# Substitutions in a minibinder against a hemerythrin-like protein

The target was a hemerythrin-like metal-binding domain-containing protein from Gammaproteobacteria.

Target sequence: MPLMDWSDAYQLGLPLMDDTHQEFVALVNKTHDANNADFKVLFTELLTHTQAHFDKENQLMVATKFPALGEHQAEHQRVINELKQFKQRVDKGMISFGRAYIKDRLPEWFALHTKTMDSALAVHLQRVNYSA

Starting binder sequence: MSFEELLRMVPPPAREIVEKAYSQAKDYFEKNSDDDDEELEEAAASILPKFSPDLKNGSLGLTYAERDAAIAVLFYLINALLEEFEDDDDDDQ

In silico complex, binder last:
Amino acid sequence: MPLMDWSDAYQLGLPLMDDTHQEFVALVNKTHDANNADFKVLFTELLTHTQAHFDKENQLMVATKFPALGEHQAEHQRVINELKQFKQRVDKGMISFGRAYIKDRLPEWFALHTKTMDSALAVHLQRVNYSA
Amino acid sequence: MSFEELLRMVPPPAREIVEKAYSQAKDYFEKNSDDDDEELEEAAASILPKFSPDLKNGSLGLTYAERDAAIAVLFYLINALLEEFEDDDDDDQ
Repeated sequence: MPLMDWSDAYQLGLPLMDDTHQEFVALVNKTHDANNADFKVLFTELLTHTQAHFDKENQLMVATKFPALGEHQAEHQRVINELKQFKQRVDKGMISFGRAYIKDRLPEWFALHTKTMDSALAVHLQRVNYSA
Repeated sequence: MSFEELLRMVPPPAREIVEKAYSQAKDYFEKNSDDDDEELEEAAASILPKFSPDLKNGSLGLTYAERDAAIAVLFYLINALLEEFEDDDDDDQ
């Protein structure tokens, strides 16, 4: 059974966001299931993918003058800082706490963030007729 | 942020759970301060699953945002405690 099941509840109706979110879910599942040797590589891929995803969303928020930009960017930065802290440990071969983070923290955060903050952004982008 | 400021961010129904997890980790690290960094990290990782299900328990009546905040504080406090007890590998002069 995968750690995270992609479901229609995560769909925002914007392929730009939905495709990247599906990639995030798949990568989290792959990282969770990885053996110790592969975990280090996959955790780095997860951080890189997540940073790139957040950068694109931050650019959209700036370009469209999203009213809740500050709160959304702050949440993105908090998660990136968490992933960077665990990457430092993973780079040293200490992966146990990073595994706990992947299992117990990150899926809960993704579900909440997608349903609240990303949903608000998606509604905003549709209201301003954004087409990427 | 101080421990008190962080704990105040935790919704009241979840504070006891977060405090218990922190206290258990702190007691372990104080009693095992000679363990190497990998052993301390494994202990921290083993403590989290003892308490994270309680935070996710619907009987607490937490909103999703409140549960997320409680889990975030739990991870932050345990990580900060772990870092307090770990050796500084780059401080070897």

All structures and binding outcomes described here were computed, and none was measured experimentally.

## Step 1: E41->W and Y64->R

The pair E41->W (binder helix 3) and Y64->R (helix 4) was predicted to bind more weakly than the starting sequence and was discarded. E41 had formed a salt bridge with target R89 and hydrogen bonds to the backbone of I95 and S96. Tryptophan lost these and lay against target K92, G93 and M94. R64 touched target A111 and L112 but brought its positive charge near K115. Either substitution could have been responsible.

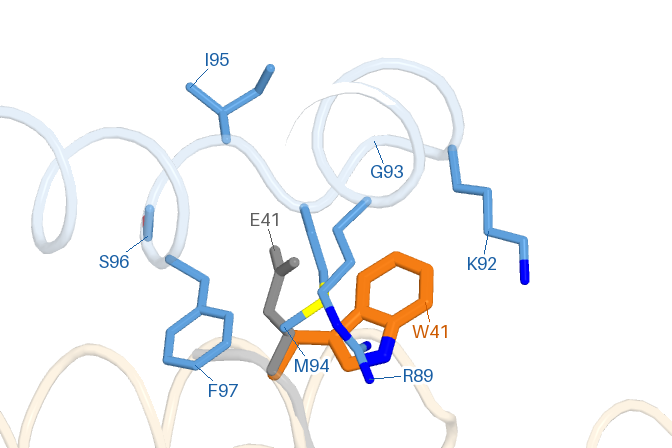
E41->W near target R89 and K92 to F97, with the old side chain in gray, the new one in orange and target residues in blue. In every panel, a dashed line is a polar contact in that particular model; the description keeps to bonds found in a majority of the models.

## Step 2: L48->K

L48->K, in helix 3, was inferior by the score and was not kept. Lysine left target F97, hydrogen-bonded to the D104 backbone and paired with E108, while binder R67 lost its own salt bridge to E108. A nonpolar contact had apparently been traded for an ion pair that merely replaced another.

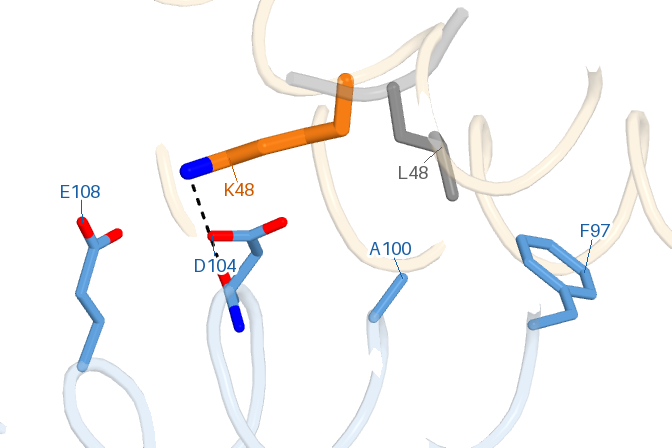
L48->K with target F97, A100, D104 and E108.

## Step 3: L82->Y

With L82->Y in helix 4, predicted binding weakened, so leucine stayed. Tyrosine retained contact with target R89 and added F97, but binder E41 lost its salt bridge to R89 and its hydrogen bond to I95. The larger ring may have disturbed this neighboring polar network.

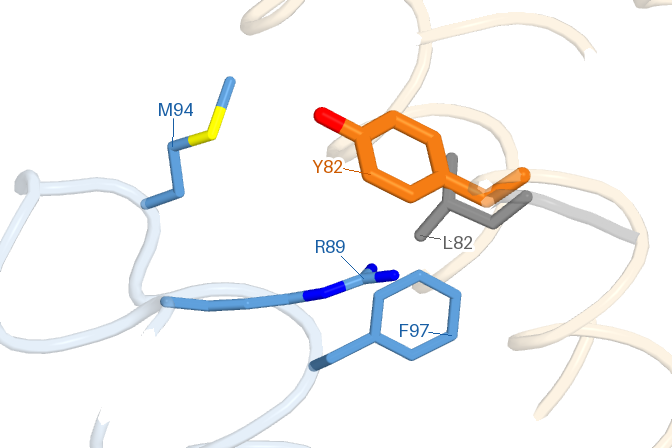
L82->Y with target R89, M94 and F97.

## Step 4: E38->Y

E38->Y, in helix 3, left the score essentially unchanged and was not adopted. Glutamate had only grazed target M94, whereas tyrosine rested against it and hydrogen-bonded to the K92 backbone. These peripheral contacts seemed to add little.

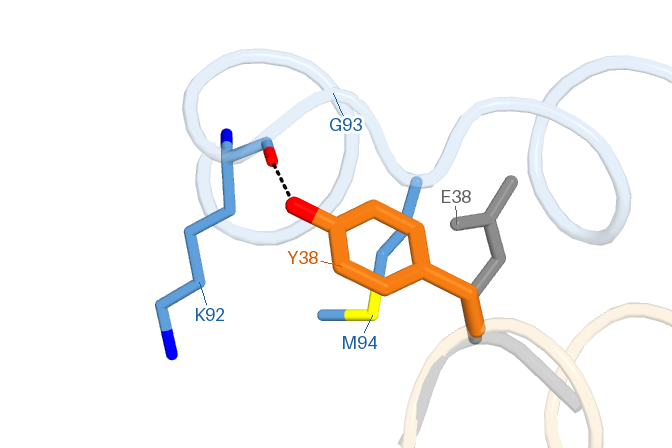
E38->Y with target K92, G93 and M94.

## Step 5: E41->T

E41->T was predicted to bind more weakly, and the parent sequence stood. Threonine touched only target M94, giving up F97, the R89 salt bridge and both backbone hydrogen bonds. Since a small neutral residue also lost these interactions, the missing carboxylate was a likelier explanation than bulk.

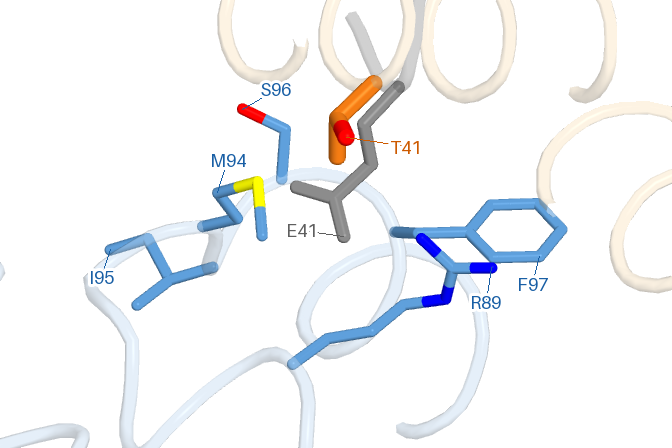
E41->T with target R89 and M94 to F97.

## Step 6: L48->V

L48->V was superior by the score and became the parent sequence. Valine preserved the contact with target F97, and binder L82 now reached that ring too. The shorter nonpolar side chain may have let the two helices settle more closely around it.

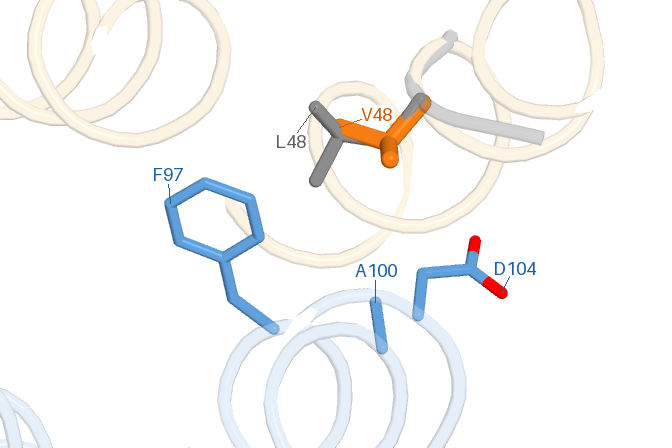
L48->V with target F97, A100 and D104.

## Step 7: I78->Y and N79->Y

Together, I78->Y and N79->Y in helix 4 were far inferior by the score and were dropped. Both original residues had touched target F97, but the variant could not be placed reliably on the target, so its contacts were unknown. Crowding by two adjacent rings was plausible, although neither was tested alone.

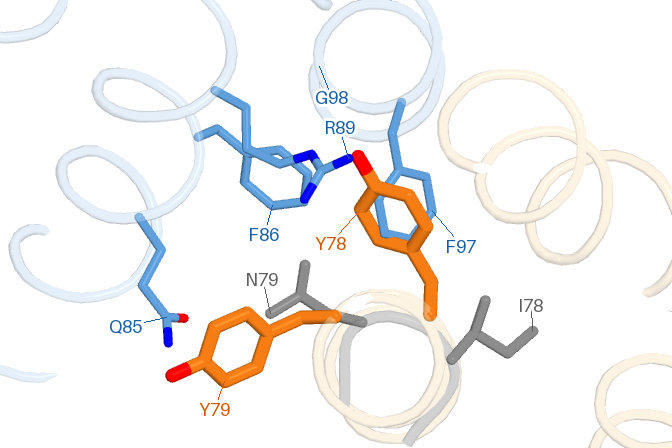
I78->Y and N79->Y, overlaid on the parent's pose, with target Q85, F86, R89, F97 and G98.

## Step 8: D37->N and L82->H

Combining D37->N in helix 3 with L82->H weakened predicted binding greatly, and neither was retained. N37 touched target M94 as aspartate had. H82 hydrogen-bonded to target R89 but lost F97, and binder E41 no longer lay against R89. As in step 3, a ring at position 82 accompanied changes at E41, though D37->N may have contributed.

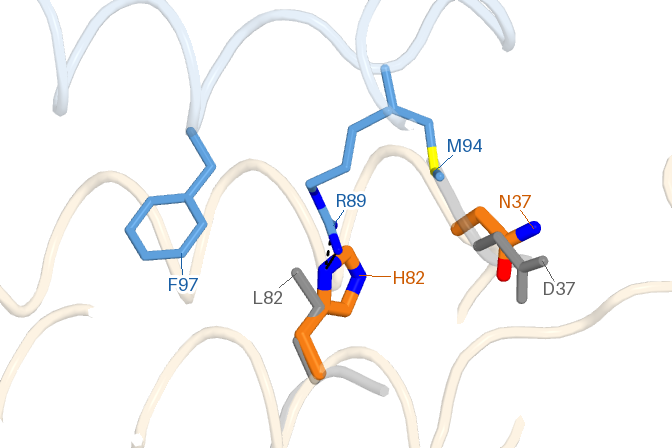
L82->H and D37->N with target R89, M94 and F97.

## Step 9: E41->F

E41->F was predicted to bind far more weakly and was rejected. Like threonine, phenylalanine kept only the contact with target M94. It could neither balance the charge of R89 nor accept backbone hydrogen bonds, again suggesting that this site favored an acid.

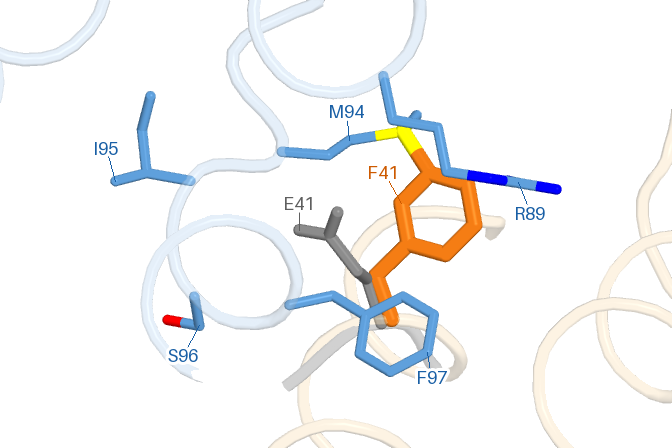
E41->F with target R89 and M94 to F97.

## Step 10: F75->L

By the score, F75->L in helix 4 was far inferior, and phenylalanine remained. Its ring had contacted target F97, A100, Y101, D104 and R105, of which leucine reached only F97 and R105. Binder A44 and L82 also lost F97. The broad ring probably filled a central hollow and steadied the surrounding contacts.

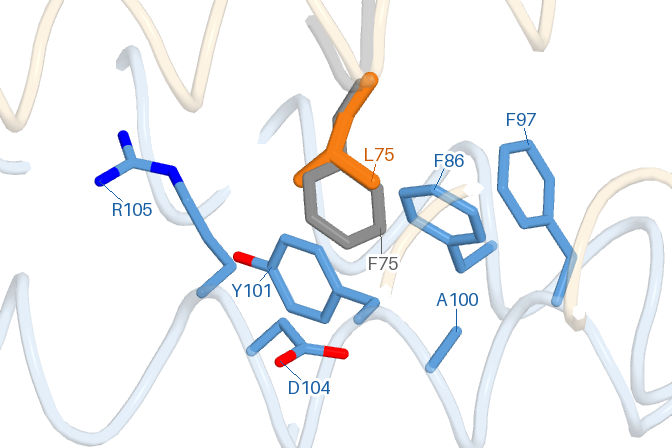
F75->L with target F86, F97, A100, Y101, D104 and R105.

## Step 11: E38->H and D92->N

E38->H with D92->N was about equivalent by the score, leaving the parent sequence in place. Histidine leaned on target M94, while binder position 92, in a loop, made no lasting target contact as either residue. As in step 4, fuller contact with M94 brought no evident benefit.

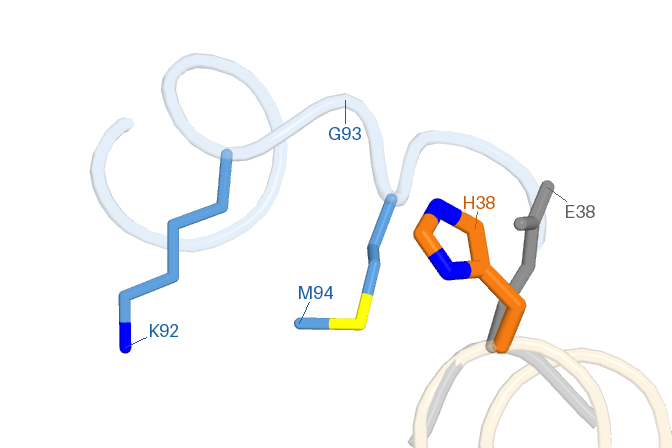
E38->H with target K92, G93 and M94.

## Step 12: E41->D and K56->R

E41->D and K56->R, both in helix 3, were together predicted to bind more tightly and were carried forward. Aspartate kept the salt bridge to target R89 and hydrogen-bonded to the backbone of F97 as well as I95 and S96. Arginine preserved lysine's salt bridge and backbone hydrogen bond to target D104 and added a salt bridge to E108. Each conserved its charge while gaining a polar interaction, and their contributions could not be separated.

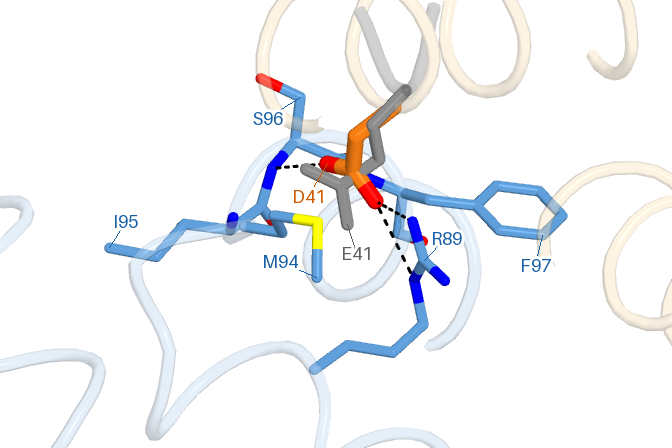
E41->D with target R89 and M94 to F97.

## Step 13: N79->M and E86->F

N79->M with E86->F, in the loop after helix 4, gave a comparable score and was not adopted. Asparagine had touched only target F97, whereas methionine also reached Q85, F86 and R89. The binder's new phenylalanine lay against target G93 and M94. Salt bridges to R89 from binder positions 86 and 41 disappeared, while binder E83 formed one, so gains and losses may have canceled.

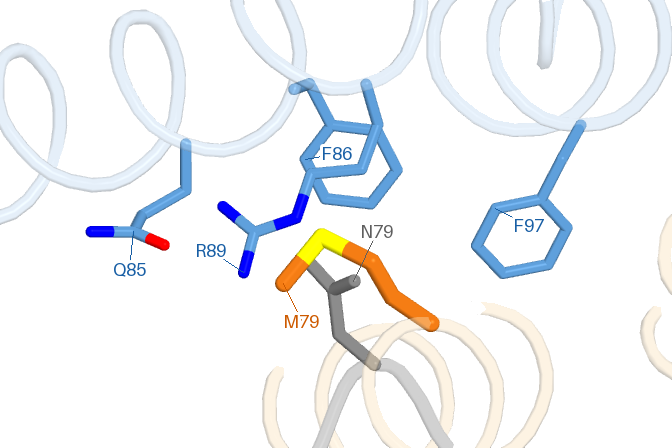
N79->M with target Q85, F86, R89 and F97.

## Step 14: N79->M

On its own, N79->M left predicted binding about the same, and the parent sequence was retained. Methionine again spanned target Q85, F86, R89 and F97, while binder E86 lost contact with M94. The contacts did not explain why this wider coverage brought no gain.

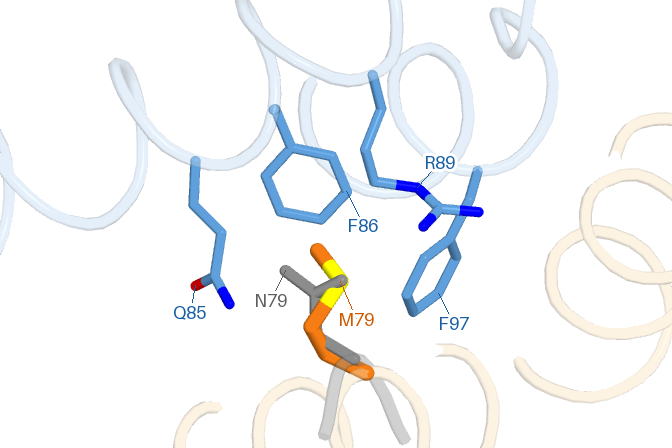
N79->M with target Q85, F86, R89 and F97.

## Step 15: D68->V and N79->M

D68->V, in helix 4, combined with N79->M was superior by the score, and both entered the parent sequence. Aspartate had formed salt bridges with target R78 and R105 but sat close to the similarly charged E75. Valine instead nestled against target E108, W109 and L112, and binder Y64 gained contacts with E108 and A111. M79 behaved as before. Comparison with step 14 pointed to D68->V, at least alongside M79, probably because nonpolar contact and relief of repulsion outweighed the lost salt bridges.

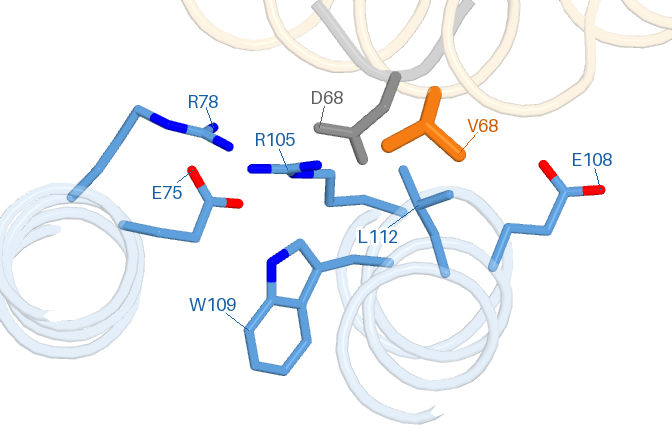
D68->V with target E75, R78, R105, E108, W109 and L112.

## Step 16: E86->F

E86->F alone was predicted to bind more weakly and was set aside. The ring again met target G93 and M94, and both binder positions 86 and 41 lost their salt bridges to R89. Unlike in step 13, no new bridge from binder E83 appeared, which may explain the different outcome.

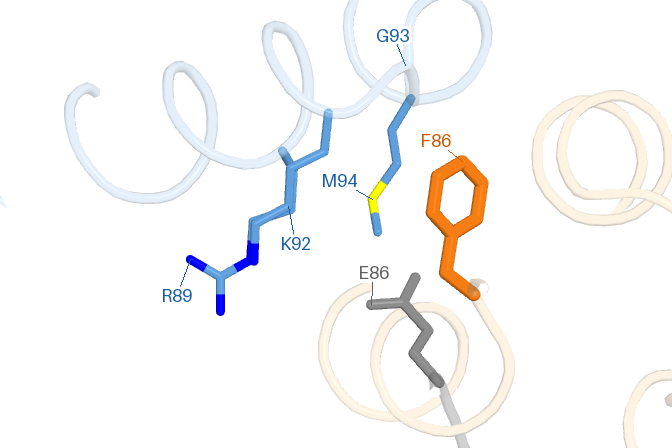
E86->F with target R89, K92, G93 and M94.

## Final design and target preferences

The best design came from step 15 and carried E41->D, L48->V, K56->R, D68->V and N79->M. It was far superior to the starting sequence by the score, and its interface was predicted with confidence.

Final binder sequence: MSFEELLRMVPPPAREIVEKAYSQAKDYFEKNSDDDDEELDEAAASIVPKFSPDLRNGSLGLTYAERVAAIAVLFYLIMALLEEFEDDDDDDQ

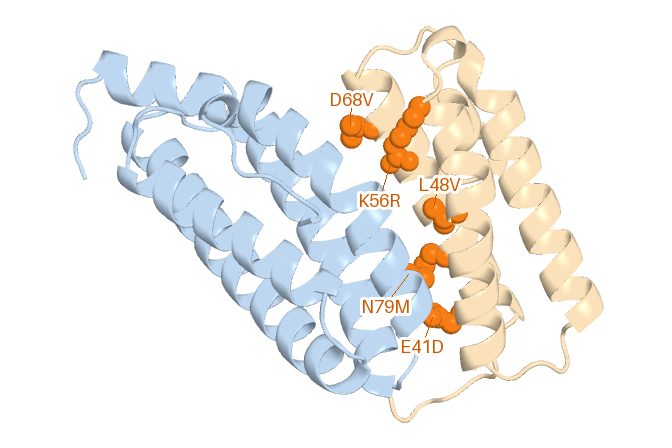
The whole final complex, with the target in pale blue, the binder in pale orange and side chains that differ from the start as orange spheres.

The predictions favored a nonpolar core on binder helices 3 and 4, built around target F97. Phenylalanine at binder position 75 appeared central, supported by A44, I78 and L82. Valine suited position 48, and also position 68, facing target W109 and L112. Methionine at 79 was tolerated without a clear benefit of its own.

Around this core, the predictions favored complementary charges. Binder position 41 needed an acid to engage target R89 and the backbone around S96, with E86 also pairing with R89. R56 and R67 matched the target's acidic patch at D104 and E108. Changes best avoided were neutral residues at 41, lysine at 48, leucine at 75, paired tyrosines at 78 and 79, rings at 82, and loss of the acid at 86 without a replacement. Extra contact from position 38 offered no predicted advantage.